The nanobody in this run covers a surface formed by the strands and C-terminal helix of a SpoVG family protein from an unclassified Hydrogenobaculum. Nothing here is measured: every structure and every effect is a prediction.

Target sequence: MNVYIEKFYSFEVDYRNYRVLGYVDVKLENAVRLKYIKVLQNKLDNSVFLQMPTCKDSKKPFFELLDQNITEYIKQNVLKMLSENL

Starting nanobody: QVQLVESGGGVVQTGDSLMLSCTVSGHISGVSIMGWFRQTPRKQREFVAAIRRFLGMTIYGNSVKGRFTVSRDNAKNMVYLRMNSLKPEDTAVYFCAVQKSGTGRFRELSGVSYWGQGTQVTVSS

In silico complex, binder last:
């Protein structure tokens, strides 16, 4: 499966239980564009995780990534991009 | 608006160490990269060091790598530059700088959102 990181929007905000690092747009199989995936940091162990865009009222995600390998690929490539864009 | 105030500059001798501090204040939500540039007369600002605010990833200019260390204290909204093994060539005005809500490279000047006023560092022979 081809997964491309199209754009990372850097925006870092400190919340009580987590940090926002920014937002990422991803293209899958050159066919589907997933926009505004939130990139977060857990404050207890500093690990990075993703949150799909959510409906404001229900807080349910508009979509989900079912294959954790795709999620991990996105995380590792965002981290690589962050180290390179210094 | 983000305000940056440097301190810790001064006159030192070759081989000395010096630590610069920068207080980052104001509307800091969205600040993602913090760091240091320096400038000598008649030259453009030269990248020195940068650190990502939350992840702590660092990068250094080639001329200072191994001698300088950038760090931050997010609880105090401070960024630091520890300068060891100072040389006369390190004489410059040192500027604190940050990126807020940007996509450009910090080290390429175009990625800098806010600048401090600068603090002079002079290294005598």
């Amino acid at each position: 499966m081809n997964v491309y990181i199209e754009k990372f929007y850097s925006f870092e905000v400190d919340y009580r239980n987590y940090r926002v690092l920014g937002y990422v747009d991803v293209k899958l199989e050159n066919a589907v564009r997933l926009k505004y995936i939130k990139v977060l940091q857990n404050k207890l162990d500093n690990s990075v995780f993703l949150q799909m865009p959510t409906c404001k009222d229900s807080k349910k995600p508009f979509f989900e990534l079912l294959d954790q390998n795709i999620t991990e690929y996105i995380k590792q490539n965002v981290l690589k991009m962050l180290s390179e864009n210094l | 608006q983000v305000q940056l105030v440097e301190s810790g500059g001064g006159v030192v001798q070759t081989g000395d160490s010096l630590m610069l501090s920068c207080t980052v204040s104001g509307h800091i939500s969205g600040v993602s990269i913090m760091g240091w540039f320096r400038q000598t007369p008649r030259k453009q600002r030269e990248f020195v060091a940068a650190i990502r605010r939350f992840l702590g990833m660092t990068i250094y200019g080639n001329s200072v790598k191994g001698r300088f260390t950038v760090s931050r204290d997010n609880a105090k909204n401070m960024v630091y530059l520890r300068m060891n093994s100072l040389k006369p060539e390190d004489t410059a005005v040192y500027f604190c700088a940050v990126q807020k809500s940007g996509t450009g490279r910090f080290r390429e000047l175009s990625g800098v959102s806010y600048w401090g006023q600068g603090t002079q560092v002079t290294v005598s022979s």

Numbering runs sequentially along each chain. Every swap is in the nanobody, and target residues are marked as such. Each variant is built on the running best and compared with it.

Problem: What happens when Ser32 goes to Arg in CDR1?

Solution: The swap is expected to hurt. Ser32 hydrogen-bonds to target Ser10 and rests against target Glu12, while the variant has no reliable placement. Arginine could complement that glutamate's charge, but may be too large here.

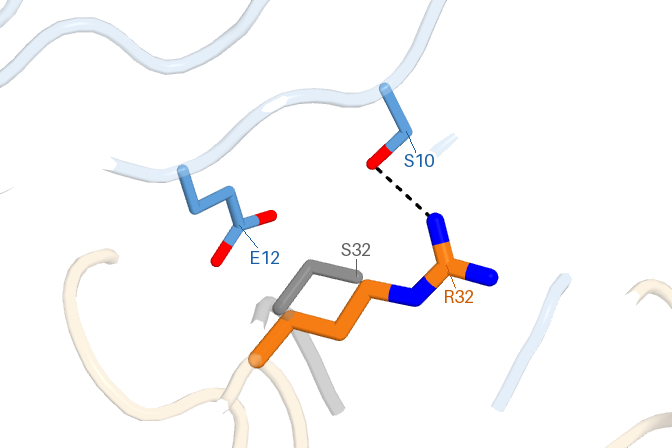
Ser32 to Arg beside target Ser10 and Glu12, with the old side chain gray, the new one orange and target residues blue. Dashes in these pictures mark polar contacts in a single prediction; the text goes by what most predictions agree on, which may be fewer bonds.

Problem: How do Arg53 to Asn and Phe54 to Tyr fare together in CDR2?

Solution: The variant is less likely to bind, by the model. Arg53 only grazes target Glu12, but Phe54 lies against target Glu12, Val13, Asp14, Arg19 and Leu21, with a backbone hydrogen bond to that glutamate. No dependable pose emerges, and either swap could be responsible.

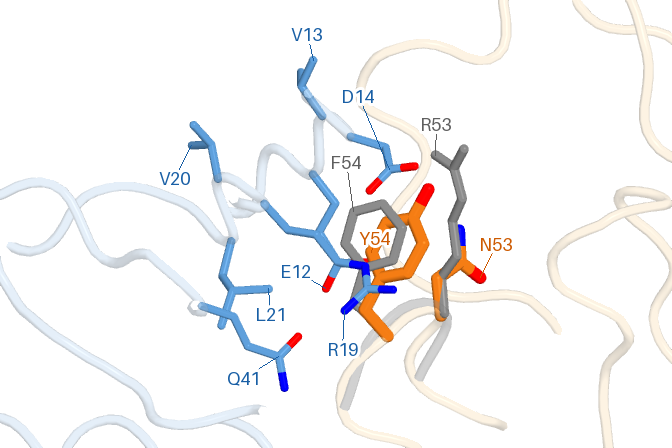
Arg53 to Asn and Phe54 to Tyr near target Glu12, Asp14 and Leu21.

Problem: What about Arg53 to Asp with Arg105 to Thr?

Solution: The modelled interface deteriorates sharply. Arg105, in CDR3, originally leans on target Asn85, and the variant's position is uncertain. Putting an acid near target Glu12 could cause repulsion, though the two effects cannot be separated.

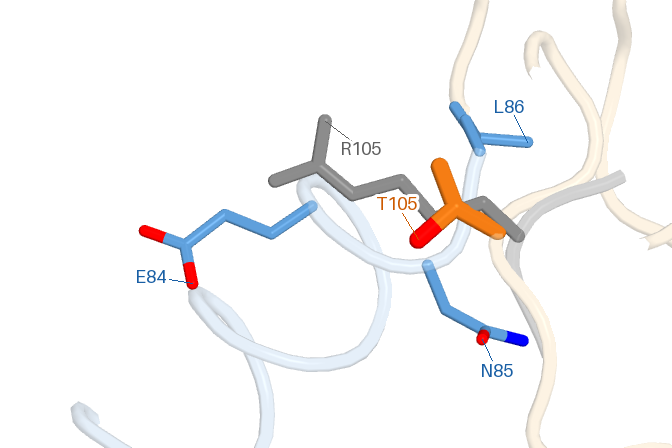
Arg105 to Thr near target Glu84, Asn85 and Leu86.

Problem: What comes of Arg52 to Leu plus Phe54 to Val?

Solution: This variant is far inferior by the score. Arg52, in CDR2, hydrogen-bonds to the backbone of target Leu82 and lies against target Leu82 and Leu86. Leucine's side chain cannot donate that bond, valine is much smaller than phenylalanine, and no convincing complex is predicted.

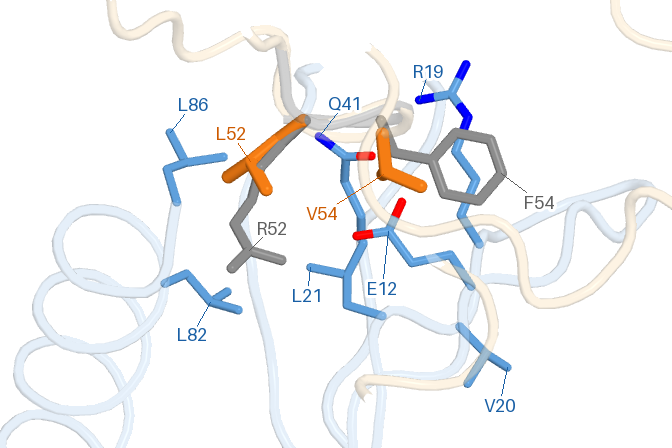
Arg52 to Leu and Phe54 to Val, overlaid on the earlier pose near target Glu12, Leu21 and Leu82.

Problem: What do Glu108 to Ser and Leu109 to Pro do in CDR3?

Solution: The modelled interface is essentially unchanged. Neither position keeps a lasting contact with the target before or after, which probably explains the tolerance. The starting design stays the running best.

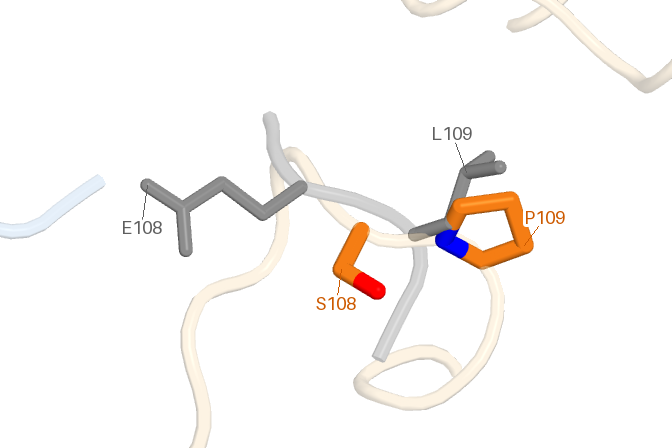
Glu108 to Ser and Leu109 to Pro, with no target residue close enough to draw.

Problem: How does Arg52 to Ile work alongside Arg107 to Val?

Solution: The pair is expected to hurt badly. Both arginines touch target Leu86, and the variant lacks a trustworthy pose. Hydrophobic replacements might seem suited to a leucine, but these are shorter, and isoleucine cannot reproduce Arg52's hydrogen bond.

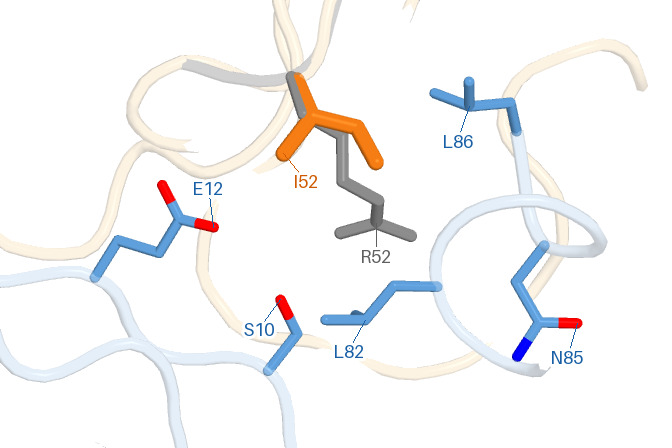
Arg52 to Ile, overlaid on the earlier pose near target Leu82, Asn85 and Leu86.

Problem: What does Phe54 to Ile do alone?

Solution: By the model, binding becomes much less likely. The ring's spread of contacts from target Glu12 to Leu21 gives way to an uncertain placement. Isoleucine is also hydrophobic, so the ring's size and flat shape probably matter.

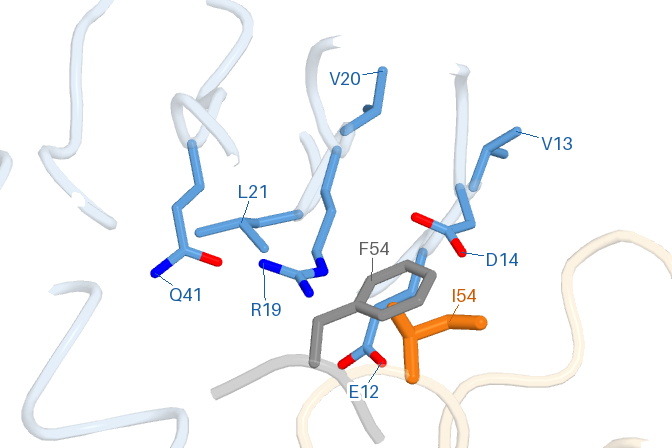
Phe54 to Ile among target Glu12, Val13, Asp14, Arg19 and Leu21.

Problem: What is the effect of Ser29 to Asp in CDR1?

Solution: The modelled interface improves, and this variant becomes the running best. Serine only brushes target Phe11, Glu12 and Val13, whereas aspartate settles against target Val13. The closer fit may help, but the contacts show no specific role for the charge.

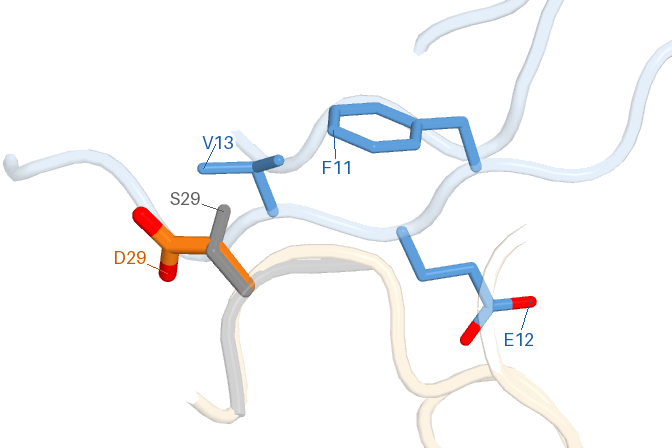
Ser29 to Asp beside target Phe11, Glu12 and Val13.

Problem: How do Met57 to Tyr and Phe106 to Met perform?

Solution: The variant is superior by the score, and both swaps carry forward. In CDR2, Met57 touches target Leu79, Leu82 and Ser83; tyrosine keeps the latter two, plausibly suiting the helix surface with its broad ring. Position 106, in CDR3, stays peripheral. Arg52 adds a hydrogen bond to the backbone of target Asn85, and Arg105 now rests on target Leu86. Neither swap can take sole credit.

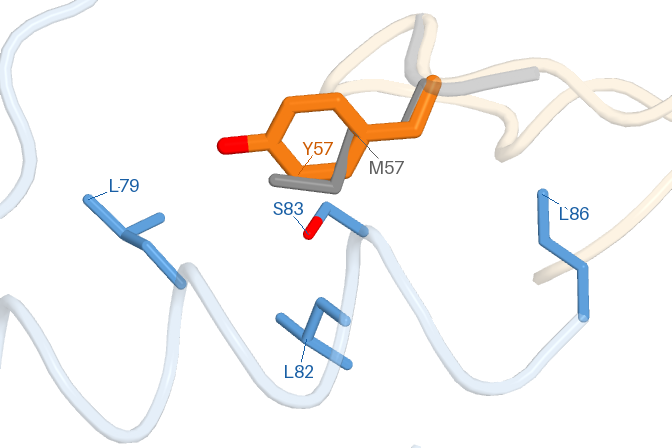
Met57 to Tyr beside target Leu79, Leu82, Ser83 and Leu86.

Problem: What follows from Arg53 to Met with Arg107 to Lys?

Solution: Together they are expected to do considerable harm. In the running best, Arg53 hydrogen-bonds to the backbone of target Glu12, while Arg107 just skims target Leu86. The variant cannot be placed with confidence. Losing Arg53's bond is one possible cause, but it is not isolated.

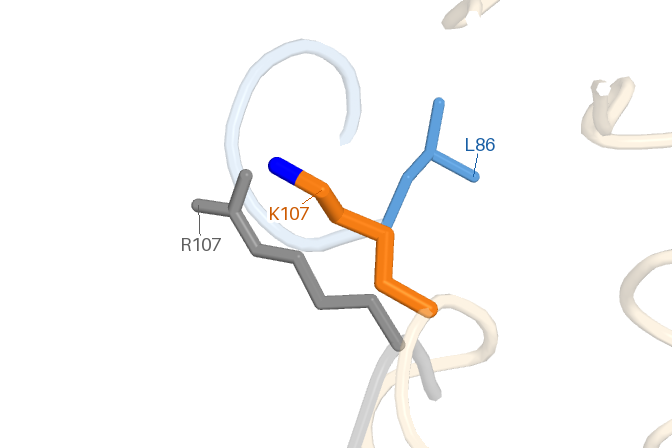
Arg107 to Lys near target Leu86.

Problem: And Arg52 to Tyr by itself?

Solution: The variant is far less likely to bind, by the model, and has no reliable pose. Arg52 bonds to the backbones of target Leu82 and Asn85. A long, positive hydrogen-bond donor suits the exposed carbonyls at a helix end, a role tyrosine probably cannot fill.

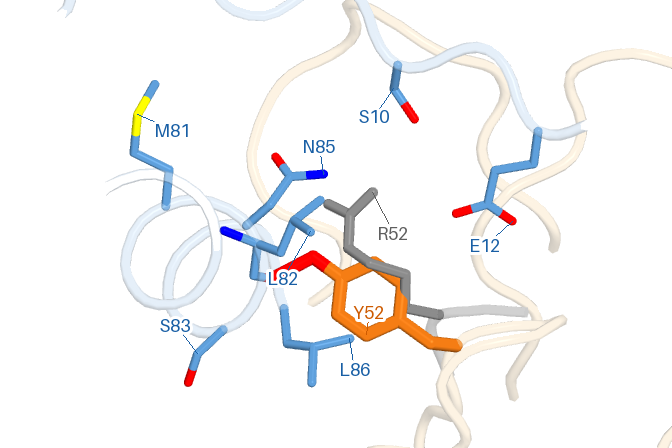
Arg52 to Tyr near target Leu82, Asn85 and Leu86.

Problem: How does Asp29 to Phe compare?

Solution: It is inferior by the score. The ring keeps target Val13 and adds target Phe11, but Ser32 loses its hydrogen bond to target Ser10, and Arg53 and Phe54 lose theirs to target Glu12. The extra bulk may displace the neighboring loops.

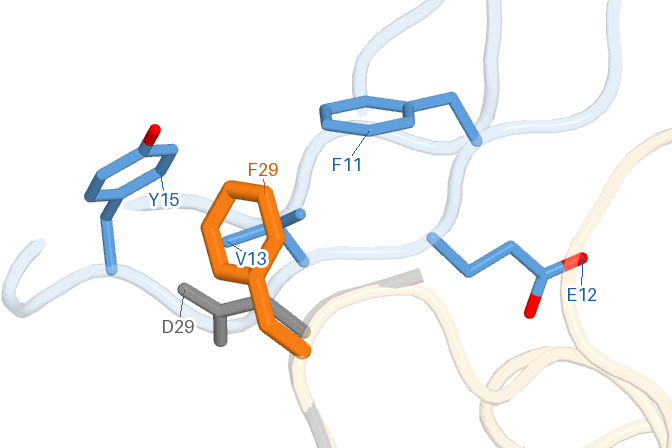
Asp29 to Phe beside target Phe11, Val13 and Tyr15.

Problem: What happens with Ser32 to Gly?

Solution: The swap is expected to help and joins the running best. Glycine gives up the bond to target Ser10 and hardly reaches target Glu12. Arg53 and Phe54 also lose their bonds to that glutamate, while Phe54's backbone gains one to target Gln41. Given the arginine result, position 32 may be cramped, with glycine letting the loops resettle.

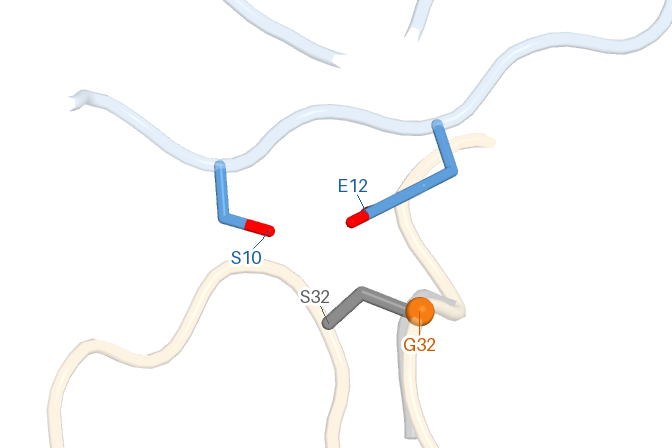
Ser32 to Gly beside target Ser10 and Glu12.

Problem: What does Phe54 to Leu change?

Solution: The modelled interface deteriorates severely. Leucine still touches target Glu12, Asp14 and Arg19 but misses target Val13 and Leu21, and its backbone bond moves from target Gln41 to Glu12. Leu55 loses target Leu79. Arg52 gains a hydrogen bond to target Ser10 and a salt bridge with target Glu12, which apparently cannot offset the lost hydrophobic packing.

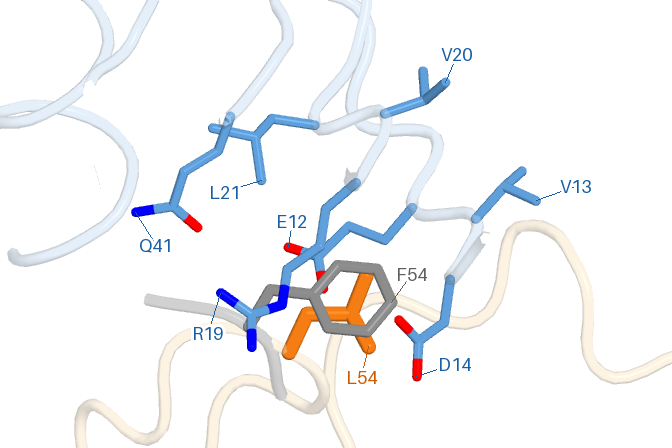
Phe54 to Leu among target Glu12, Val13, Arg19, Leu21 and Gln41.

Problem: How does Asp29 to Phe behave with Gly32 in place?

Solution: Here it is expected to hurt greatly. Like aspartate, the ring rests on target Val13, but Phe54's backbone bond to target Gln41 disappears. In both backgrounds, bulk here seems to disturb CDR2.

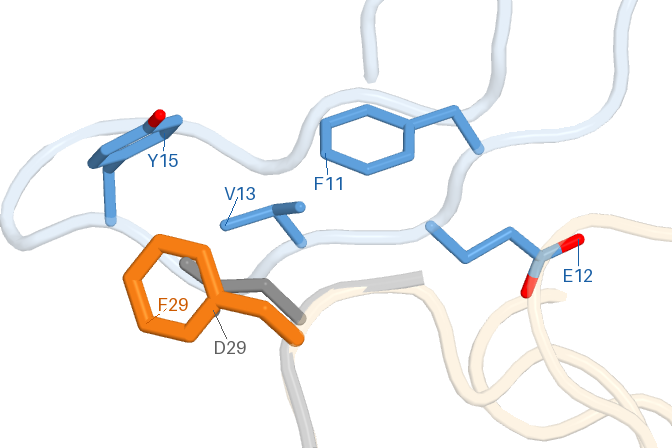
Asp29 to Phe near target Phe11, Glu12 and Val13.

Problem: What about Gly30 to Asn in CDR1?

Solution: The model rates this variant less likely to bind. Gly30 forms a backbone-to-backbone hydrogen bond with target Glu12, whereas asparagine only grazes target Glu12 and Val13. Asp29 leaves target Val13 for a backbone bond with target Asp14, and Arg52 and Arg53 form salt bridges with target Glu12 and Asp14, respectively. Glycine may permit a close approach worth more than these additions.

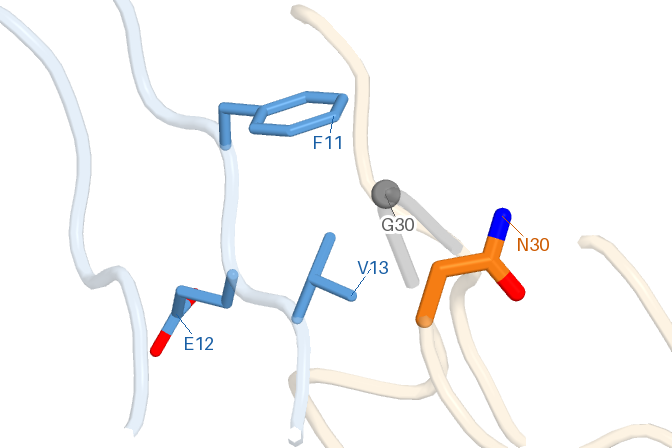
Gly30 to Asn beside target Phe11, Glu12 and Val13.

Problem: What does Phe54 to Tyr do without a second swap?

Solution: The result is markedly inferior by the score. Tyrosine retains target Glu12, Arg19 and Leu21, but loses target Val13, Asp14 and the bond to target Gln41. The site seems too closely fitted for even an added hydroxyl.

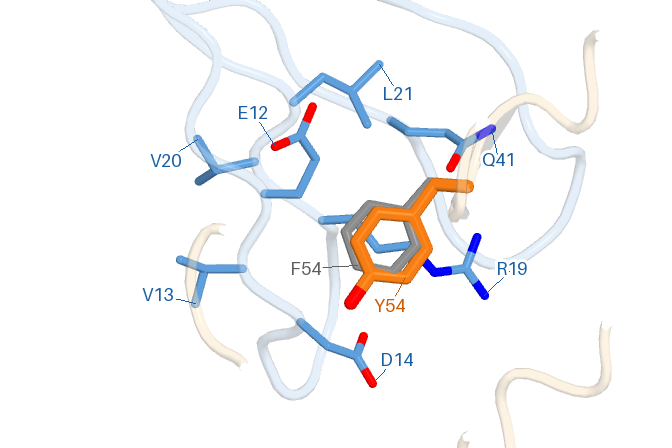
Phe54 to Tyr among target Glu12, Arg19, Leu21 and Gln41.

Problem: How do Ile28 to Tyr and Asp29 to Glu combine in CDR1?

Solution: The modelled interface deteriorates substantially. Ile28's faint touch on target Glu12 vanishes, and Glu29 only skims target Val13 and its neighbors. Phe54's backbone bond shifts from target Gln41 to Glu12, Gly102 gains a backbone bond with target Ser10, and Arg107 settles on target Leu86. The larger side chains may shift the pose, though neither can be singled out.

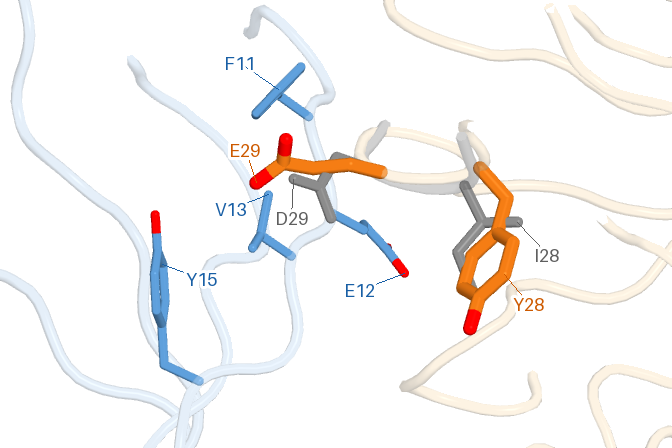
Ile28 to Tyr and Asp29 to Glu near target Phe11, Glu12 and Val13.

The overall best carries Ser29 to Asp, Ser32 to Gly, Met57 to Tyr and Phe106 to Met. Its interface is confidently predicted, and it is far more likely to bind than the start, by the model.

Final nanobody: QVQLVESGGGVVQTGDSLMLSCTVSGHIDGVGIMGWFRQTPRKQREFVAAIRRFLGYTIYGNSVKGRFTVSRDNAKNMVYLRMNSLKPEDTAVYFCAVQKSGTGRMRELSGVSYWGQGTQVTVSS

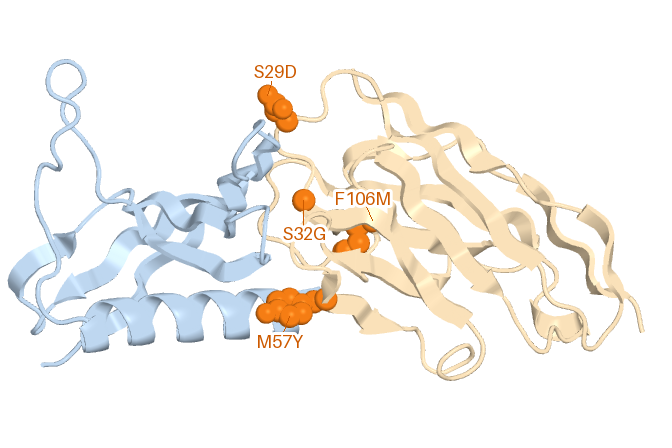
The final complex, with the target pale blue, the nanobody pale orange and side chains that differ from the start as orange spheres.

Against the target's strands, the predictions favor the nanobody's Phe54, whose plain aromatic ring spans target Glu12, Val13, Asp14, Arg19 and Leu21. They also favor a compact CDR1: Asp29 on target Val13, Gly30 bonded to the backbone of target Glu12, and no side chain at 32.

At the helix end, they favor Arg52 donating hydrogen bonds to the backbones of target Leu82 and Asn85. Around it, Leu55 and Tyr57 cover the helix, while Ile33, Ile59 and Arg105 meet target Leu86, although none of these is tested alone.

The predictions argue against replacing Arg52, putting aliphatic residues or tyrosine at 54, or adding bulk at 29, 30 or 32. Arg53 deserves caution too, since every paired swap involving it fares worse. Extra salt bridges to this target do not appear to repay a loss of close fit.